A binder for this bacterial nuclear transport factor 2 family protein faced a site of mixed chemistry. Its strands and helices presented nonpolar side chains, which favor burial, beside charged and polar groups, which need partners when stripped of water.

The target sequence was: MDELTVLLDKQAIKEVTDLFSTLDDEKAVAEQMKLLTDDAEITAYMGDSLYSSMRGKADIESTFTRLLGDFDGVYHLNGQLTLNRLTRDEAEGMLYCHVVLVEKQNDKTIIHNNYGRYEDSYVKRDGRWLLRKRTARFTVTDSREQEGAASE

The starting design, a helical minibinder of 94 residues, was: DESFANTPEGRALAARAESEEGLTDADQKRIFEIQLAKIDRLKARIKRLQAKVAAVEAKGGKTKRGKRIIARLNRQIKRLFDRAYDVKKGMILT

Predicted complex (target, then binder):
């Protein structure tokens, strides 16, 4: 591949991962699924403990639709993306992230902070990069009751 | 502490995930079912306890005894929310 194609592919892959997170924050799950392959796989670990593994758009969409509604707020801040493999139509990399989930527990607002990384595989199909596989690993978490919101 | 690996079936699935064979499609579906069922059970327990809080509030929630009962129920509800979050986070932190 020439150098321009490599630069454009790197930019496109970063945009796919960032848009996936942006759409998650907006709870725009139907649009979010358009960034996945039909056979996409998402697996999550908390530390070394396996928590979930989902395969296929239908199961992923159902899960996100069902569970994102439990949170009043969803916020992603994505950081460095490092690609360790890039071919004409395949890529692998790692993306760091900070994910905040906000929920109400009765009359209290709880803020959940989660710091982790995604180990991702991507494919290019019909000129578009898609997420094929994601392994999410979150090792640093902190949850706190929101204070002061009612007193302002 | 709400990892699906707390049962013999869950431990077997977790061990298979780390093996060279990996998880089958049926295994992944089973993990998904286990975790969703746990969330549903926790939500149902929360709902029942919230109804108890409402009943105490209607019956005498401002009394000293009523306030103590409500505080105890709210601590139980908080623990259930935290357990439910532990399961949910593994499914949506993606």
């Amino acid at each position: 591949m020439d150098e321009l194609t490599v630069l454009l592919d790197k930019q496109a892959i970063k945009e796919v991962t960032d848009l996936f997170s942006t759409l998650d924050d907006e709870k725009a799950v139907a649009e979010q699924m358009k960034l996945l392959t039909d056979d996409a796989e998402i697996t999550a670990y908390m530390g070394d403990s396996l928590y979930s593994s989902m395969r296929g758009k239908a199961d992923i969409e159902s899960t996100f639709t069902r569970l994102l509604g439990d949170f009043d707020g969803v916020y992603h801040l994505n950081g460095q993306l490092t690609l360790n493999r890039l071919t004409r139509d395949e890529a692998e990399g790692m993306l760091y992230c900070h994910v905040v989930l906000v929920e109400k527990q009765n009359d209290k607002t709880i803020i959940h902070n989660n710091y982790g990384r995604y180990e991702d595989s991507y494919v290019k199909r019909d000129g578009r990069w898609l997420l094929r596989k994601r392994t999410a690993r979150f090792t640093v978490t902190d949850s706190r009751e929101q204070e002061g919101a009612a007193s302002e | 502490d709400e990892s699906f690996a707390n049962t013999p079936e869950g431990r077997a699935l977790a061990a298979r995930a780390e093996s060279e064979e990996g998880l089958t499609d049926a295994d992944q579906k089973r993990i998904f079912e286990i975790q969703l069922a746990k969330i549903d059970r926790l939500k149902a327990r929360i709902k029942r306890l919230q109804a108890k809080v409402a009943a105490v509030e209607a019956k005498g929630g401002k009394t000293k005894r009523g306030k103590r009962i409500i505080a105890r129920l709210n601590r139980q509800i908080k623990r259930l929310f935290d357990r439910a979050y532990d399961v949910k986070k593994g499914m949506i932190l993606t």

All structures and outcomes here were computed predictions, untested by experiment. Each step mutated the best binder so far, called the reference, and was judged against it.

The first step combined F81W and Y85N in the binder's third helix. F81 had rested on target Q105, while Y85 lay against F71, L101 and H112 and hydrogen-bonded to N114. Engineered into the reference, the pair loosened predicted binding and was dropped. W81 still met Q105, but N85 exchanged the ring's contacts for a hydrogen bond to target E103, probably the costlier change.

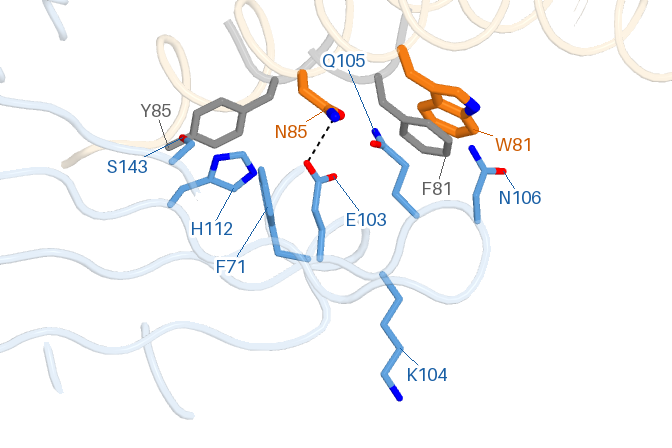
Y85N and F81W (old side chains gray, new orange) with target residues in blue, including F71, E103 and Q105. Each close-up shows one of several predicted models, with close polar atoms joined by dashes; only those that persist from model to model count as bonds in the text.

D25E and Q35Y altered the second helix, where D25 had formed a salt bridge with target R55 and Q35 a hydrogen bond to the backbone of target Y51. With both, the binder likely ranked alongside the reference, which stayed. E25 only grazed R55, and Y35 leaned on Y51, perhaps offsetting the lost polar contacts.

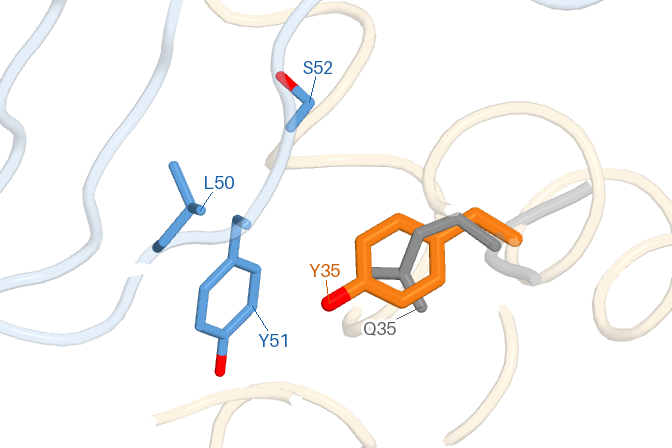
Q35Y beside target L50, Y51 and S52.

N74S shortened a third-helix residue that had hydrogen-bonded to target N106. The variant was no different from the reference in predicted binding and was not kept. Serine scarcely reached N106, suggesting that the bond contributed little.

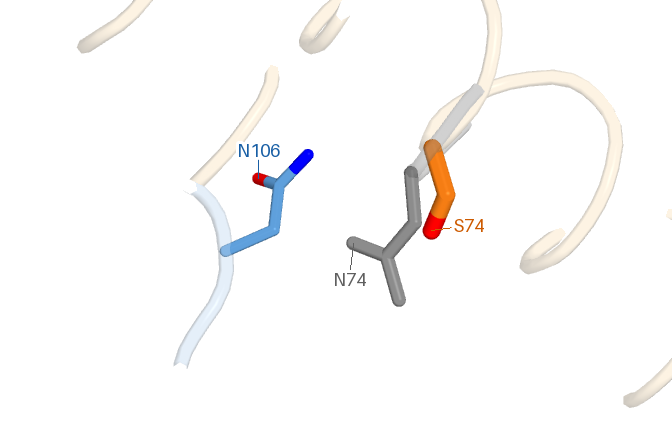
N74S with target N106.

Y85F removed the hydroxyl that had bonded to target N114. With it in place, modelled binding was about the same, and tyrosine stayed. Phenylalanine retained the contacts with target F71, L101 and H112, so the ring appeared to matter more than its hydroxyl.

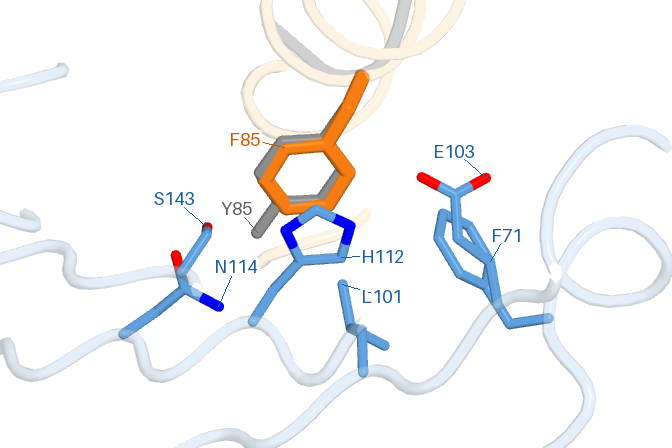
Y85F among target F71, L101, H112 and N114.

Y85Q replaced that ring, while G90V enlarged a third-helix residue whose backbone had bonded to target S52. In brief, the prediction was far worse, and both were discarded. Q85 engaged target E103 and V90 met M46 and Y51, but the salt bridges to target R66 and D70 disappeared. Lost aromatic packing and crowding at position 90 may both have contributed.

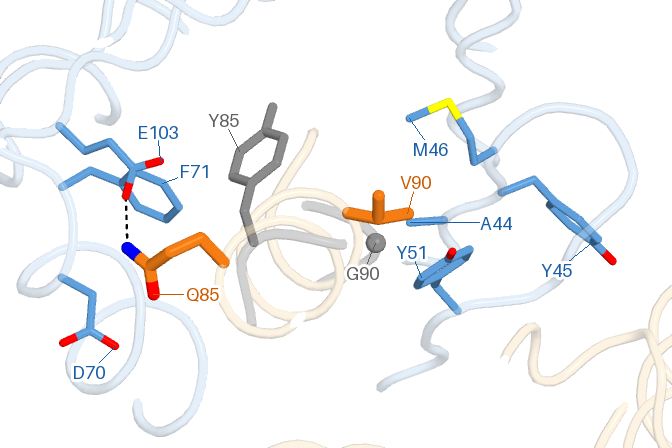
Y85Q and G90V with target M46, Y51, F71 and E103.

T24D changed a loop residue with no lasting target contact, and L93W a tail residue nestled among target M46, V99, L101, N114 and F138. Together they weakened computed binding and were rejected. W93 gained a hydrogen bond to N114 but lost V99 and L101, suggesting that the broad indole fitted this pocket less well than leucine.

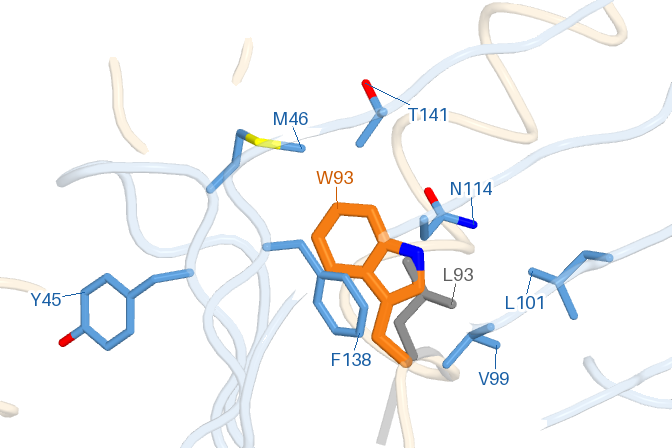
L93W with target M46, V99, L101, N114 and F138.

L23Y changed a loop residue that had brushed target L50, S53 and R55, and Y85D replaced the ring beside target F71 and L101. This binder was predicted to rank far below the reference and was set aside. It could not be placed reliably on the target, so no contacts explained the result, though burying a carboxylate among nonpolar groups would plausibly be costly.

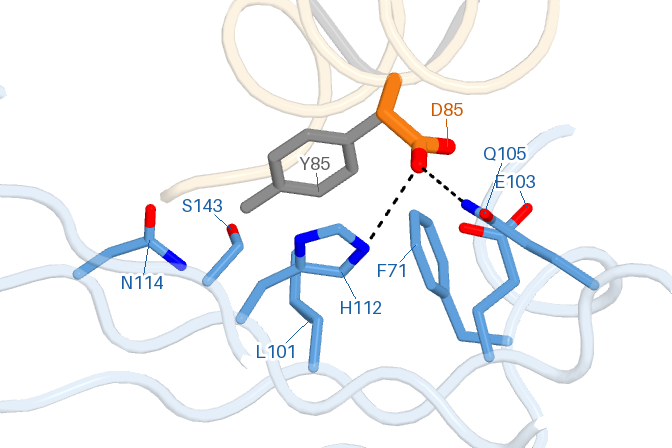
Y85D with target F71, L101, H112 and N114.

D25T and K29R fell in the second helix, where D25 had paired with target R55 and K29 had lacked a steady partner. The variant was a stronger binder in the model and became the reference. T25 hardly touched R55 and binder D40 lost its bridge to R66, but R29 formed one with target D59. That pairing may have driven the gain, although neither mutation was tried alone.

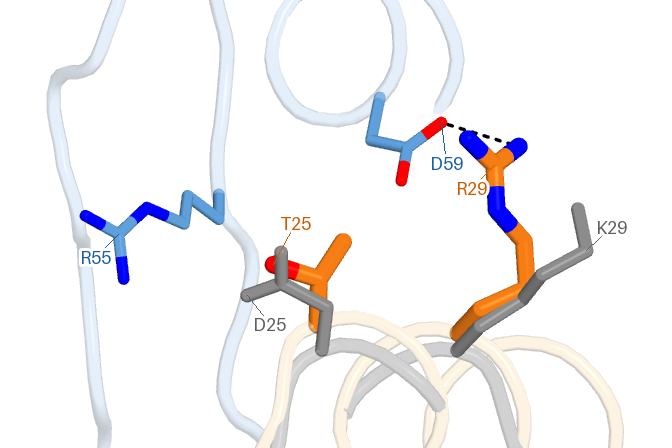
D25T and K29R with target R55 and D59.

D86N and I92K altered the third helix, where D86 had bonded to target Y51 and I92 had sat against L67, F71 and L101. With these in place, predicted binding was far weaker, and neither was kept. The binder adopted a different pose in which neither new residue held a steady contact. A charged lysine probably could not occupy isoleucine's nonpolar seat, though D86N may have shared the blame.

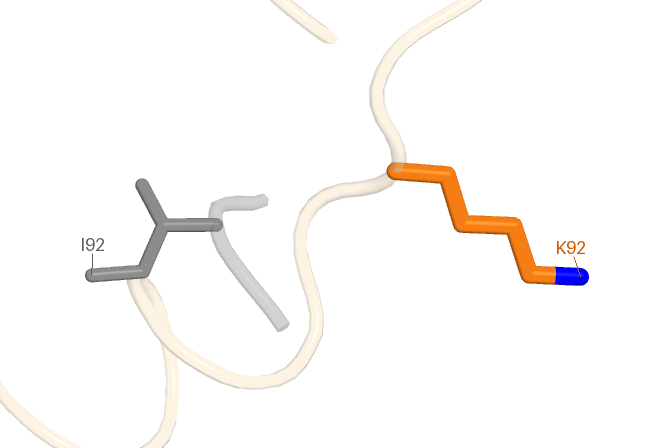
I92K, with the old binder laid onto the new pose and no target residue near enough to draw.

F4V reduced a residue in the N-terminal loop that had lain against target L50 and Y51. In a word, the prediction was better, and this variant became the reference. Valine kept both contacts and added a backbone-to-backbone hydrogen bond with L50. Its smaller, beta-branched side chain may have let the loop settle along the target strand.

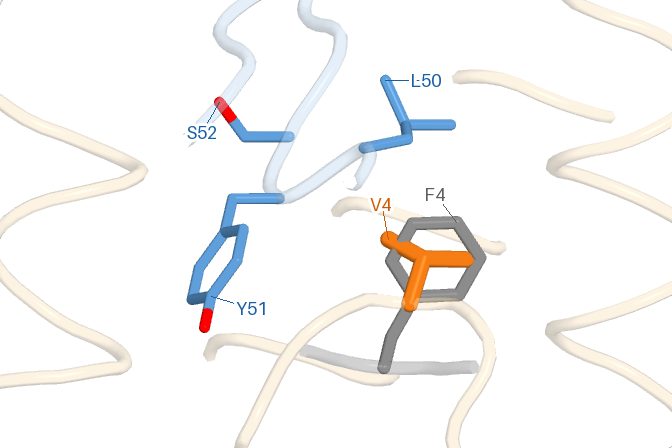
F4V beside target L50, Y51 and S52.

F32L and F81W replaced rings that had touched target M54 and D59, and target Q105, respectively. Built into the reference, they tightened predicted binding and were carried forward. Both kept their partners, with L32 also reaching T63 and W81 reaching N106. Either could have improved the fit, and the earlier setback involving W81 now looked more attributable to Y85N.

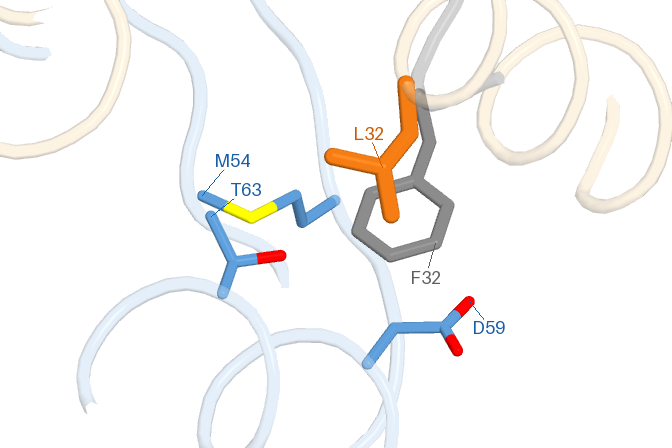
F32L with target M54, D59 and T63.

S3A and D40G trimmed a loop residue touching target S49 and Y51 and a second-helix residue that had regained its bridge to target R66. The binder likely ranked level with the reference, which stood. A3 retained only Y51 and G40 had no steady partner, suggesting that the lost contacts were dispensable.

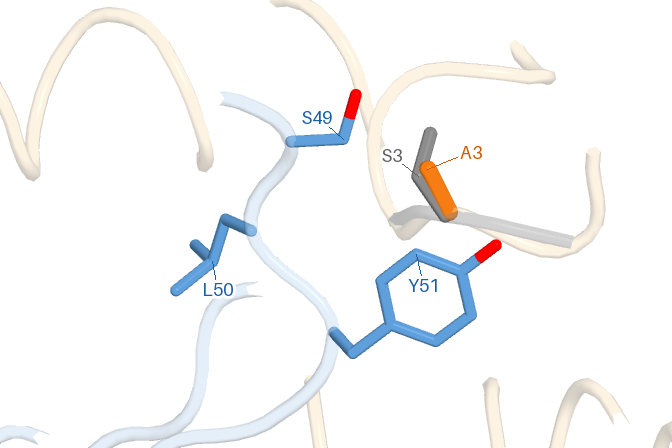
S3A beside target S49, L50 and Y51.

W81Y exchanged the indole lying against target Q105 and N106 for a phenol. The variant was no different in computed binding, so tryptophan remained. Tyrosine still covered Q105 and hydrogen-bonded to the N106 backbone, apparently an even trade.

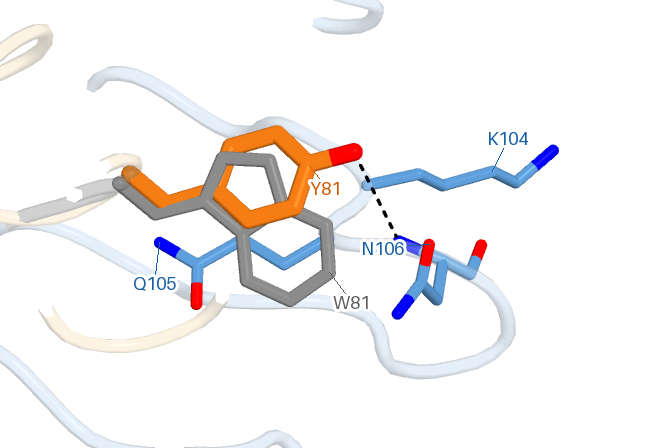
W81Y with target K104, Q105 and N106.

E2I changed a loop residue whose backbone had bonded to target Y51, while Y85F again removed the hydroxyl directed at target N114. With both in place, modelled binding was weaker, and the reference held. I2 rested against Y51 without the bond, F85 kept its ring contacts, and binder D86 lost hold of Y51. The earlier neutrality of Y85F pointed toward E2I, although the surrounding sequence had since changed.

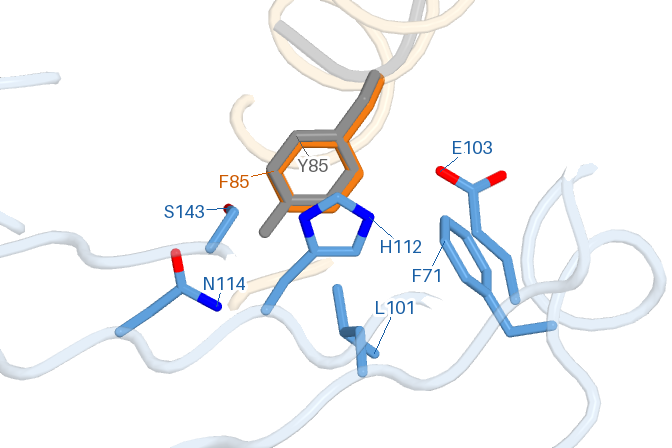
Y85F with target F71, L101, H112 and N114.

Q35Y replaced the glutamine bonded to the backbone of target Y51, and M91S shortened a third-helix residue lodged against target T63 and L67. Introduced together, they loosened predicted binding and were dropped. Y35 met target S52 and L67, whereas S91 merely skimmed its surroundings. Since Q35Y had been tolerated in another pair, lost methionine packing seemed the likelier cause.

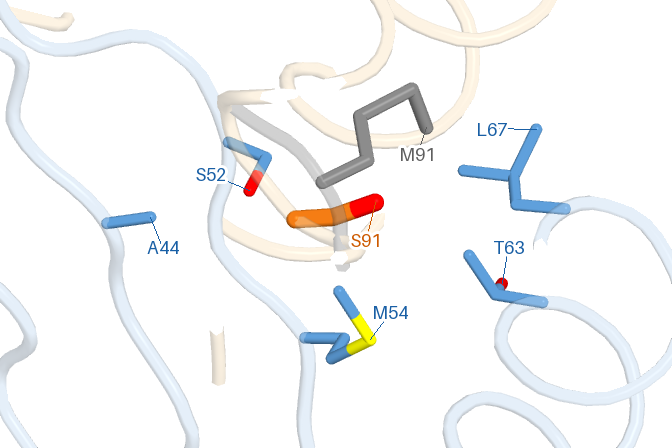
M91S with target M54, T63 and L67.

K88N replaced a third-helix lysine that had lain along target D70 and F71 and formed a salt bridge with D70. Put simply, the prediction was far worse, and lysine stayed. The pose changed, leaving N88 hydrogen-bonded to target D59 and S62. Asparagine presumably lacked both the reach and the charge to maintain the original arrangement.

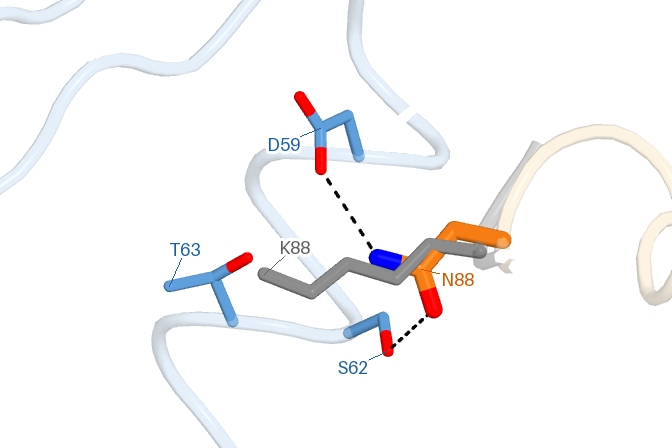
K88N with target D59, S62 and T63, the old binder laid onto the new pose.

The best design carried F4V, D25T, K29R, F32L and F81W. It was predicted to rank far above the start, with a confidently modelled interface.

Its sequence was: DESVANTPEGRALAARAESEEGLTTADQRRILEIQLAKIDRLKARIKRLQAKVAAVEAKGGKTKRGKRIIARLNRQIKRLWDRAYDVKKGMILT

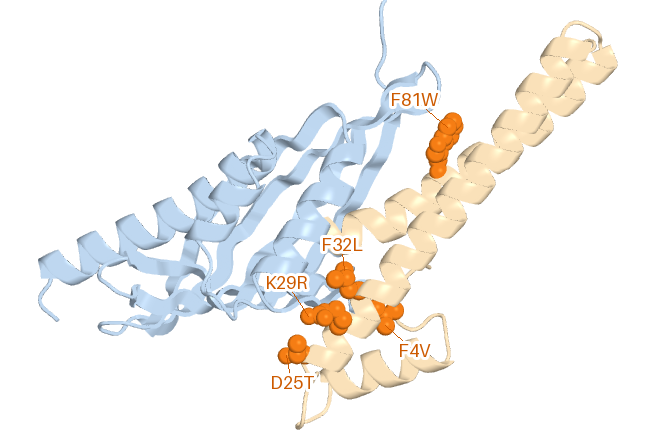
The final complex, with the target pale blue, the binder pale orange and side chains differing from the start as orange spheres.

The predictions favored a binder anchored by its third helix and tail. That meant an aromatic ring at 85 against target F71, L101 and H112, a long cation at 88 for target D70, and nonpolar side chains at 91, 92 and 93 for the surface around target M46, L67, V99 and L101. The best supporting combination placed valine at 4 beside target L50, threonine at 25 with arginine at 29 opposite target D59, leucine at 32, and tryptophan or tyrosine at 81. Polar contacts from binder positions 40 and 74 seemed optional. The predictions disfavored asparagine at 88 and, on the less certain evidence of paired mutations, nonaromatic polar residues at 85, isoleucine at 2, valine at 90, serine at 91, lysine at 92 and tryptophan at 93.